# Side-chain swaps in a minibinder against a Sulfurospirillum chalcone isomerase domain-containing protein

Target sequence: MYLKLMHKFLLILSTLVLLNAEETFMVDDFEATLFSKASGTLQVQGSFIFEGRDVDIYDFKIIDALNVVIGSFYAEDLLTSKGKEAFKTTLIKYVQEKYALDIDTLYIQKLKVLNDTTAQKIIEALKKEGCCK

Starting binder, 93 residues: SEAARERLLRELYDLLEEPREPLRRRMGGDEADVAVEQARADLAAFVRDNPDADVEDIAAFFMNGGTIPLEGYTPEELERLRRRVAELADDLN

In silico complex, binder last:
Amino acid sequence: MYLKLMHKFLLILSTLVLLNAEETFMVDDFEATLFSKASGTLQVQGSFIFEGRDVDIYDFKIIDALNVVIGSFYAEDLLTSKGKEAFKTTLIKYVQEKYALDIDTLYIQKLKVLNDTTAQKIIEALKKEGCCK
Amino acid sequence: SEAARERLLRELYDLLEEPREPLRRRMGGDEADVAVEQARADLAAFVRDNPDADVEDIAAFFMNGGTIPLEGYTPEELERLRRRVAELADDLN
């Protein structure tokens, strides 16, 4: 009697452990074009780690949400501590509401403004023409 | 035009900043910040997912699609917002 009961309890416990497994999904060098508060747009590069159940299976939904949610921020706001916390919370809420996917934690590994490549391209073109020495 | 759609999106992003401070007083700073950015994200998703939507369609979604954090506006302010959005859409058309 007790041995059969303990065997069933161990099987149930093993199943419960499997149901609680967390996964990790890593996004490296994600690029986005964001509005600037000054004018125009800025290129931003970021790297993120997502923890949660099924984040590895539904990675394409997380990438879609990244593209939508990061675009809701001005570049200047996103680079502040307050902006980073708002971004994490907004993204997690968005993914839960739109896709019923639970993200337990989002880690921002890197988030920076890329150099203004348009200005660099213009300067390089002017140098090629011999305009500005 | 795509330029008009982008210009409207930027203007609506700016308009969504106005309720942030009233919302922070009523519901807490973190919840208010999420509400504003959620509204911006929903608007961006509509614009992305509906490439055939013109400026008037986007303005209509903004006003009627449940994106506006209404707790940040009085009824008078909401009516002024409707006029501002309609004028902006007309100017960009």

The binder met the target with two helices. On helix 1, E6, L9, R10 and Y13 gathered around target F35, a strand residue, while D14 reached target Y74 in a loop. Helix 2 lay against a mostly helical surface that included target V68, V69, S72, T90 and Y94, and ended in salt bridges to target D64 and K98.

Each variant was compared with its parent, the best design up to that point. All structures and binding outcomes were computed, and none was checked by experiment.

## D14->N/E37->F/R40->E

As a result of D14->N/E37->F/R40->E, predicted affinity fell sharply, and the binder could not be placed reliably. In the parent, D14 had hydrogen-bonded to target Y74, E37 had hydrogen-bonded to target S72, and R40 had rested against that same serine. Two charges were removed and one reversed, so no single swap could be blamed.

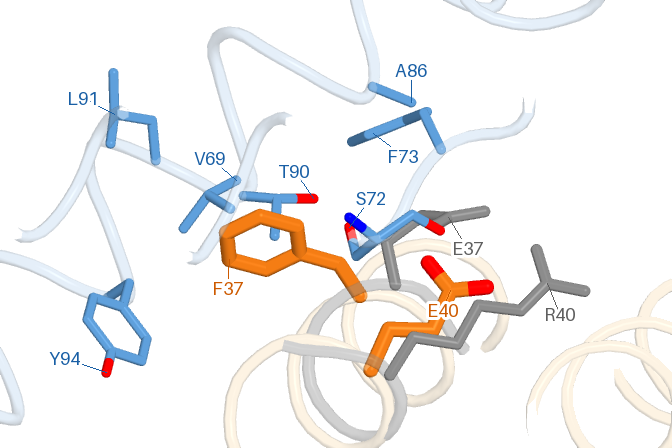
E37->F and R40->E overlaid on the parent's pose near target S72, F73 and T90, with old side chains gray, new ones orange and target residues blue. Here and below, any dashes link polar atoms that lie close in one sampled model; some don't hold up in repeat predictions, and the text doesn't count them.

## R24->E

Predicted binding after R24->E deteriorated severely, leaving no trustworthy pose. R24, on helix 1, had sat near the like charge of target K82, so glutamate might have seemed a natural partner. The contacts did not explain the loss.

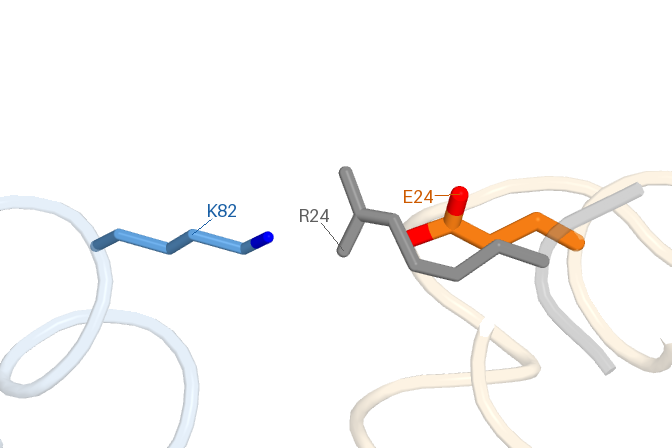
R24->E beside target K82.

## L9->K/Y13->R/D14->Y

Once L9->K/Y13->R/D14->Y was introduced, the binder was predicted to be far weaker, with no settled position. L9 and Y13 had both leaned on target F35. Placing two positive charges by that ring may have been costly, as may losing the D14 hydrogen bond.

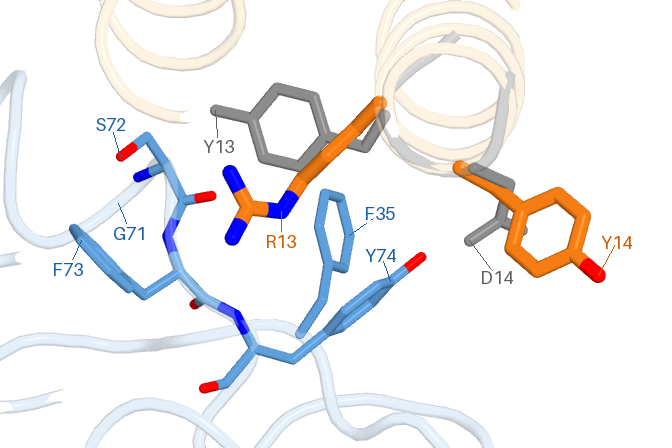
Y13->R and D14->Y overlaid on the parent's pose near target F35, G71 and Y74.

## D14->M/V34->E/R48->H

The outcome of D14->M/V34->E/R48->H was a large predicted loss of binding and an uncertain pose. The swaps altered the hydrogen-bond partner of target Y74, a nonpolar contact with target T89, and the salt-bridge partner of target D64. Any of these could have mattered.

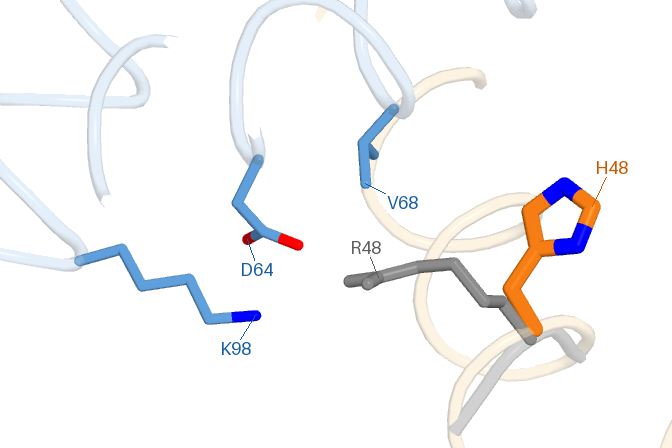
R48->H overlaid on the parent's pose near target D64, V68 and K98.

## E37->Y/Q38->K/A41->V

With E37->Y/Q38->K/A41->V, predicted binding moved downward. Y37 touched target F73 and A86 but gave up target S72 and T90. K38 only grazed target E97, and V41 added target T90 to its neighbours. Binder D33 gained a salt bridge to target K82, yet Y13 lost its hold on target G71, suggesting that added bulk on helix 2 had shifted helix 1.

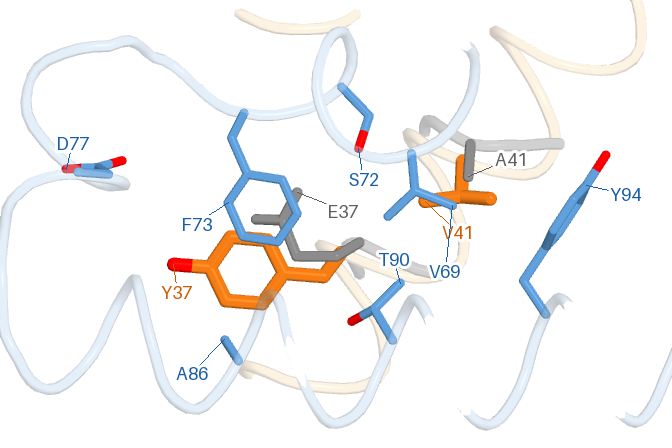
E37->Y and A41->V among target V69, F73, A86, T90 and Y94.

## E6->W/E37->L/A45->E

Next came E6->W/E37->L/A45->E, which helped predicted binding. W6 offered target F35 an aromatic ring in place of an acid. L37 traded a hydrogen bond for close contact with target S72, F73, A86 and T90, a patch that plausibly suited a nonpolar side chain. E45 hydrogen-bonded to target Y94 and took over from D49 as the salt-bridge partner of target K98, though it also approached target D64.

Elsewhere, binder R40 gained a hydrogen bond to the backbone of target S72, and binder E17 reached target Y74. The credit could not yet be divided, and this variant became the parent.

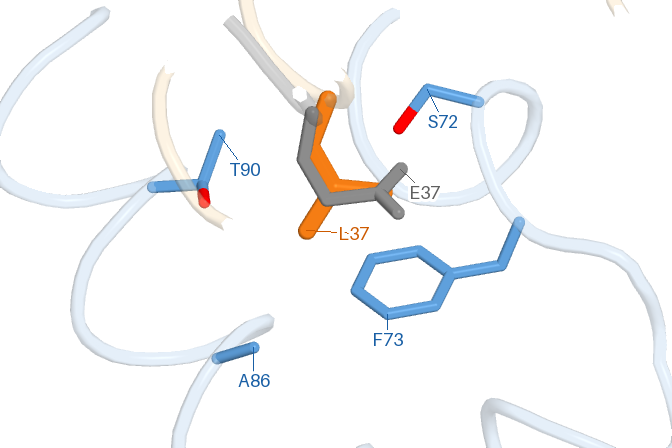
E37->L among target S72, F73, A86 and T90.

## L37->H

As a result of L37->H, predicted affinity was lost. Histidine hydrogen-bonded to both the side chain and backbone of target S72, but left target A86, while binder E17 and R40 lost interactions with target Y74. The new hydrogen bonds apparently did not make up for leucine's fit.

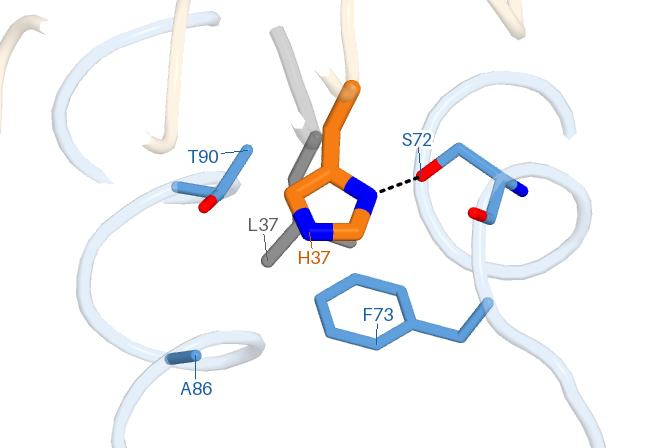
L37->H among target S72, F73, A86 and T90.

## R40->H

Predicted binding after R40->H deteriorated greatly, and no dependable pose emerged. R40 had stretched along target S72 and Y74, hydrogen-bonding to both. Histidine probably lacked the reach to do the same.

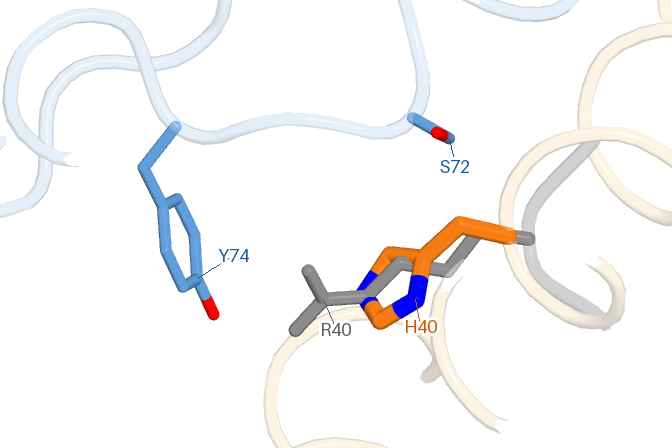
R40->H overlaid on the parent's pose near target S72 and Y74.

## Y13->M/L37->F/Q38->L

Once Y13->M/L37->F/Q38->L was introduced, the modelled binder became much weaker and its placement doubtful. Methionine could not reproduce tyrosine's hydrogen bond to the backbone of target G71, and phenylalanine may have crowded leucine's niche. The effect of replacing the marginal Q38 could not be separated from these.

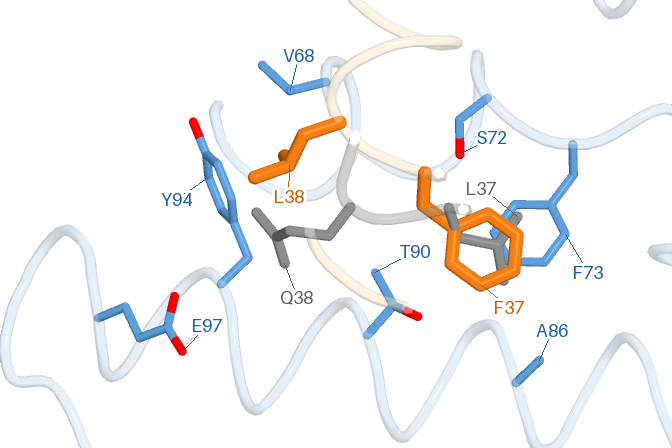
L37->F and Q38->L near target S72, F73, T90 and Y94.

## E45->A

The outcome of E45->A was a predicted gain in binding. Restoring alanine gave up the salt bridge to target K98 and the hydrogen bond to target Y94, leaving only contact with target V68. Relief of repulsion from target D64, or of the cost of burying a charge, may have outweighed both.

This variant became the parent. It also showed that the earlier gain belonged to E6->W/E37->L as a pair.

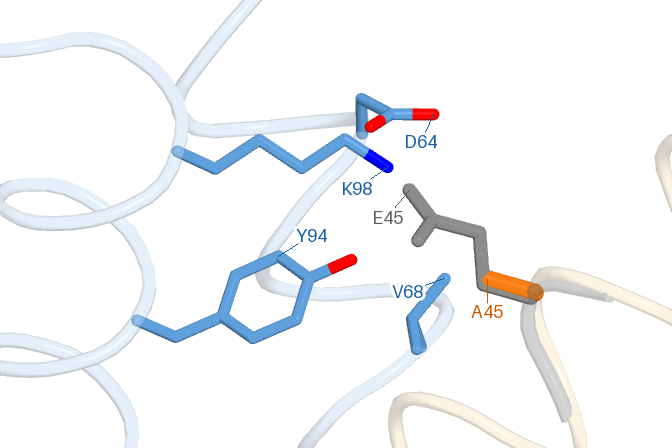
E45->A near target D64, V68, Y94 and K98.

## R10->K/Y13->K/L37->E

With R10->K/Y13->K/L37->E, predicted binding went steeply downward, and the complex had no reliable arrangement. R10 had hydrogen-bonded to the backbone of target S36, and lysine has fewer donors to offer. The variant also removed the Y13 ring and returned an acid to the patch by target F73, so the causes were entangled.

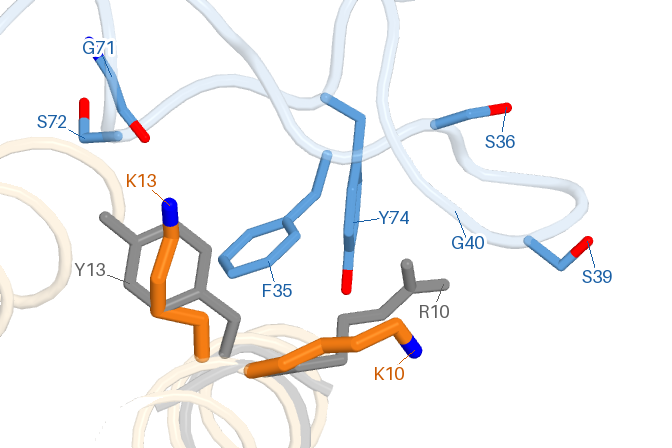
R10->K and Y13->K overlaid on the parent's pose near target F35, S36 and G71.

## R48->V

The swap R48->V hurt predicted binding badly. Arginine had formed a salt bridge with target D64, whereas the short, uncharged valine made no lasting contact. Binder A45 also came away from target V68, suggesting that the bridge had held down this end of helix 2.

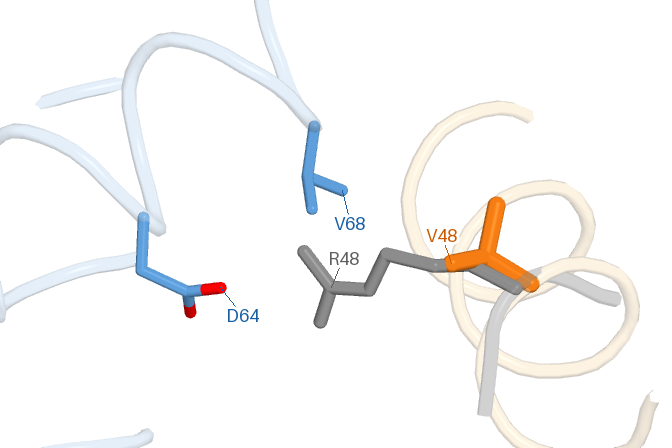
R48->V near target D64 and V68.

## D14->E

As a result of D14->E, predicted affinity dropped sharply. Glutamate kept the charge and the hydrogen bond to target Y74, but binder E17 lost contact with that ring and L37 left target A86. The extra methylene may have nudged the helices, although these modest changes did not fully explain so large a loss.

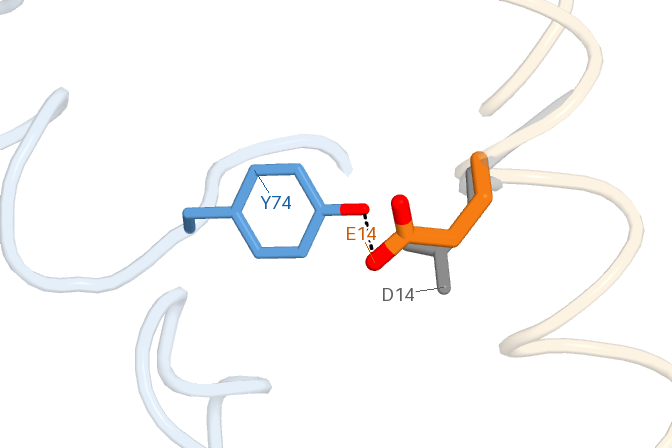
D14->E beside target Y74.

## Q38->M

Predicted binding after Q38->M improved. Glutamine had only brushed target T90, K93, Y94 and E97, whereas methionine settled against T90 and Y94. Its flexible, nonpolar chain probably covered the threonine methyl and tyrosine ring better. Although L37 lost contact with target A86, this variant became the parent.

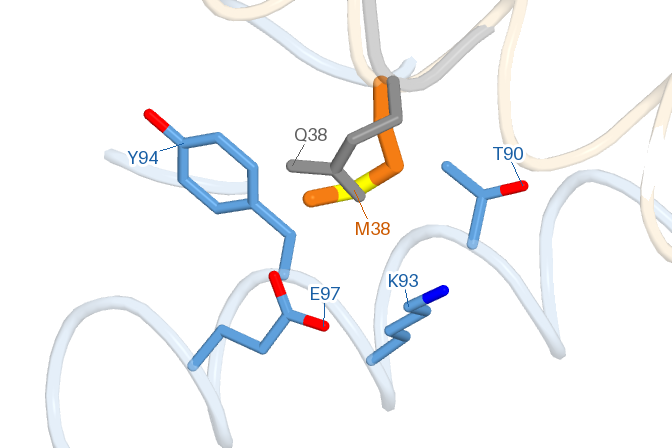
Q38->M near target T90, K93, Y94 and E97.

## R10->Y/Y13->D/R48->K

Once R10->Y/Y13->D/R48->K was introduced, the binder was expected to be far weaker, and its position was unresolved. The swaps replaced the side chains that had bonded to the target backbone at S36, K37 and G71. Lysine kept a positive charge for target D64, but whether it could stand in for R48 remained unknown.

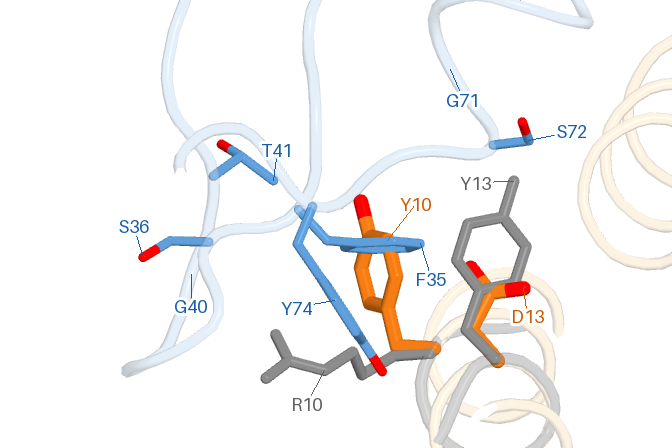
R10->Y and Y13->D overlaid on the parent's pose near target F35, S36 and G71.

## R10->E

The outcome of R10->E was a heavy loss of predicted binding. Glutamate still touched target F35, but the hydrogen bonds to the backbone of target S36 and K37 vanished, as did the one from binder R40 to target Y74. The loop probably needed a donor for its carbonyls, which a carboxylate cannot supply.

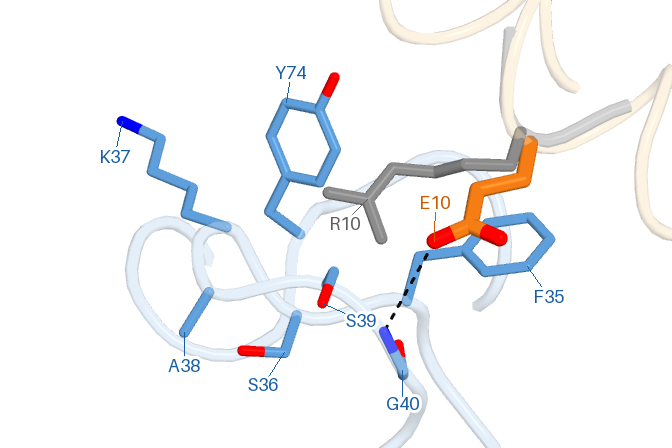
R10->E near target F35, S36 and K37.

## R40->N

With R40->N, predicted binding headed far downward, and no credible pose remained. Asparagine can donate hydrogen bonds but, like histidine, is shorter and lacks arginine's steady positive charge. It probably could not span target S72 and Y74.

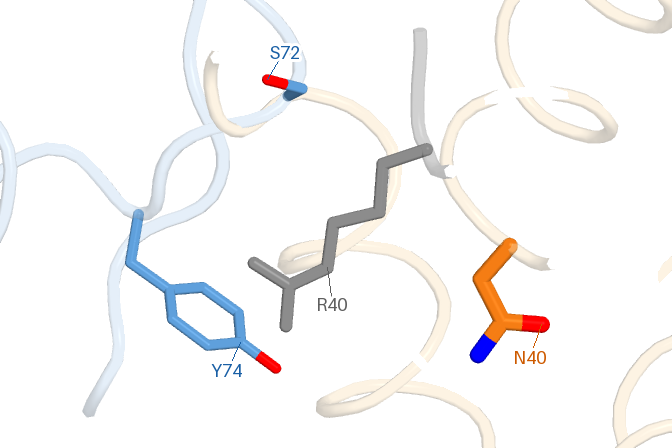
R40->N overlaid on the parent's pose near target S72 and Y74.

## L9->R

The swap L9->R made no real difference to predicted binding. Arginine kept the contact with target F35, presumably through its long stem, and added a hydrogen bond to the backbone of target G71. Binder W6 reached target T33 and T41, while R40 lost its hydrogen bond to target Y74. These changes seemed to balance, and the parent kept L9.

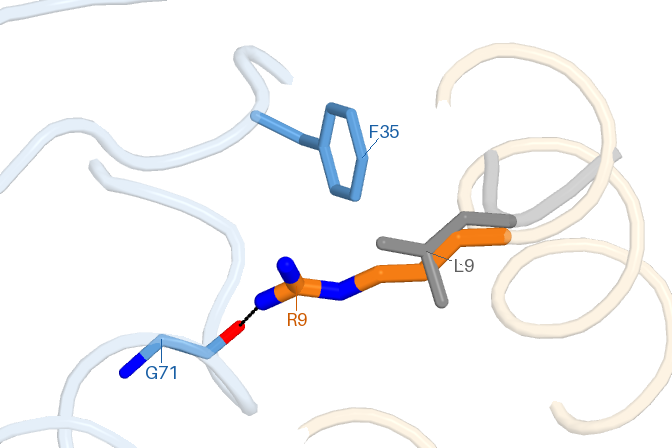
L9->R near target F35 and G71.

## Y13->L

As a result of Y13->L, much of the predicted affinity was lost, along with any reliable pose. Tyrosine had lain against target F35, G71 and S72 while hydrogen-bonding to the G71 backbone. Leucine kept the hydrophobic character but lacked both ring and hydroxyl, and either might have been needed.

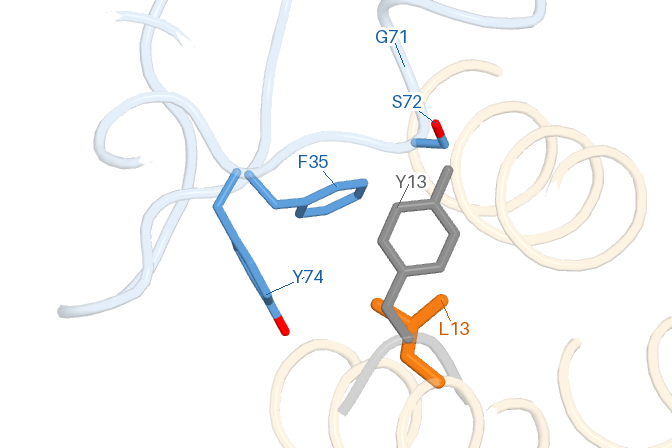
Y13->L near target F35, G71 and S72.

## The resulting design

The best design carried E6->W/E37->L/Q38->M. It was predicted to bind far better than the starting binder, with a confidently modelled interface.

Final sequence: SEAARWRLLRELYDLLEEPREPLRRRMGGDEADVAVLMARADLAAFVRDNPDADVEDIAAFFMNGGTIPLEGYTPEELERLRRRVAELADDLN

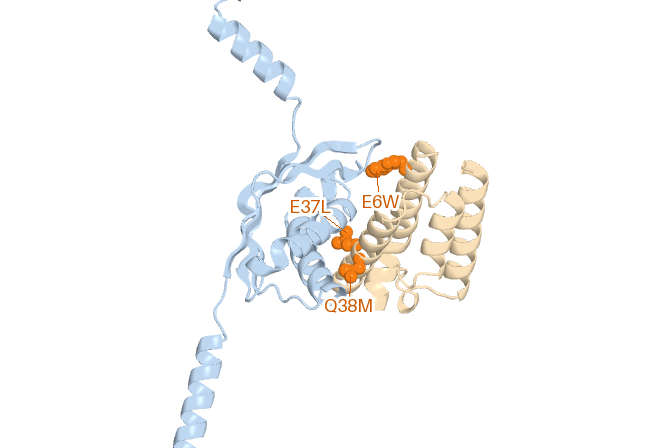
The whole final complex, with the target pale blue, the binder pale orange and side chains that differ from the start as orange spheres.

## What this target wants from a binder

On helix 1, the predictions favored surrounding target F35 with W6, L9, R10 and Y13, although W6 was never tested alone. Position 10 called for a long hydrogen-bond donor toward the target S36 and K37 backbone, position 13 for tyrosine at target G71, and position 14 for the short aspartate at target Y74. Position 9 accepted either leucine or arginine.

On helix 2, they favored leucine at 37 against target F73 and T90, methionine at 38 against target T90 and Y94, and alanine over glutamate at 45. Arginine was preferred at 40, across target S72 and Y74, and at 48, opposite target D64.

The predictions argued against acids at binder positions 10, 24 and 45, histidine at 37, a longer acid at 14, leucine at 13, and short replacements for R40 or R48. Overall, they favored keeping the existing polar anchors and adding well-fitting nonpolar contact, since an extra hydrogen bond or salt bridge did not by itself ensure a better design.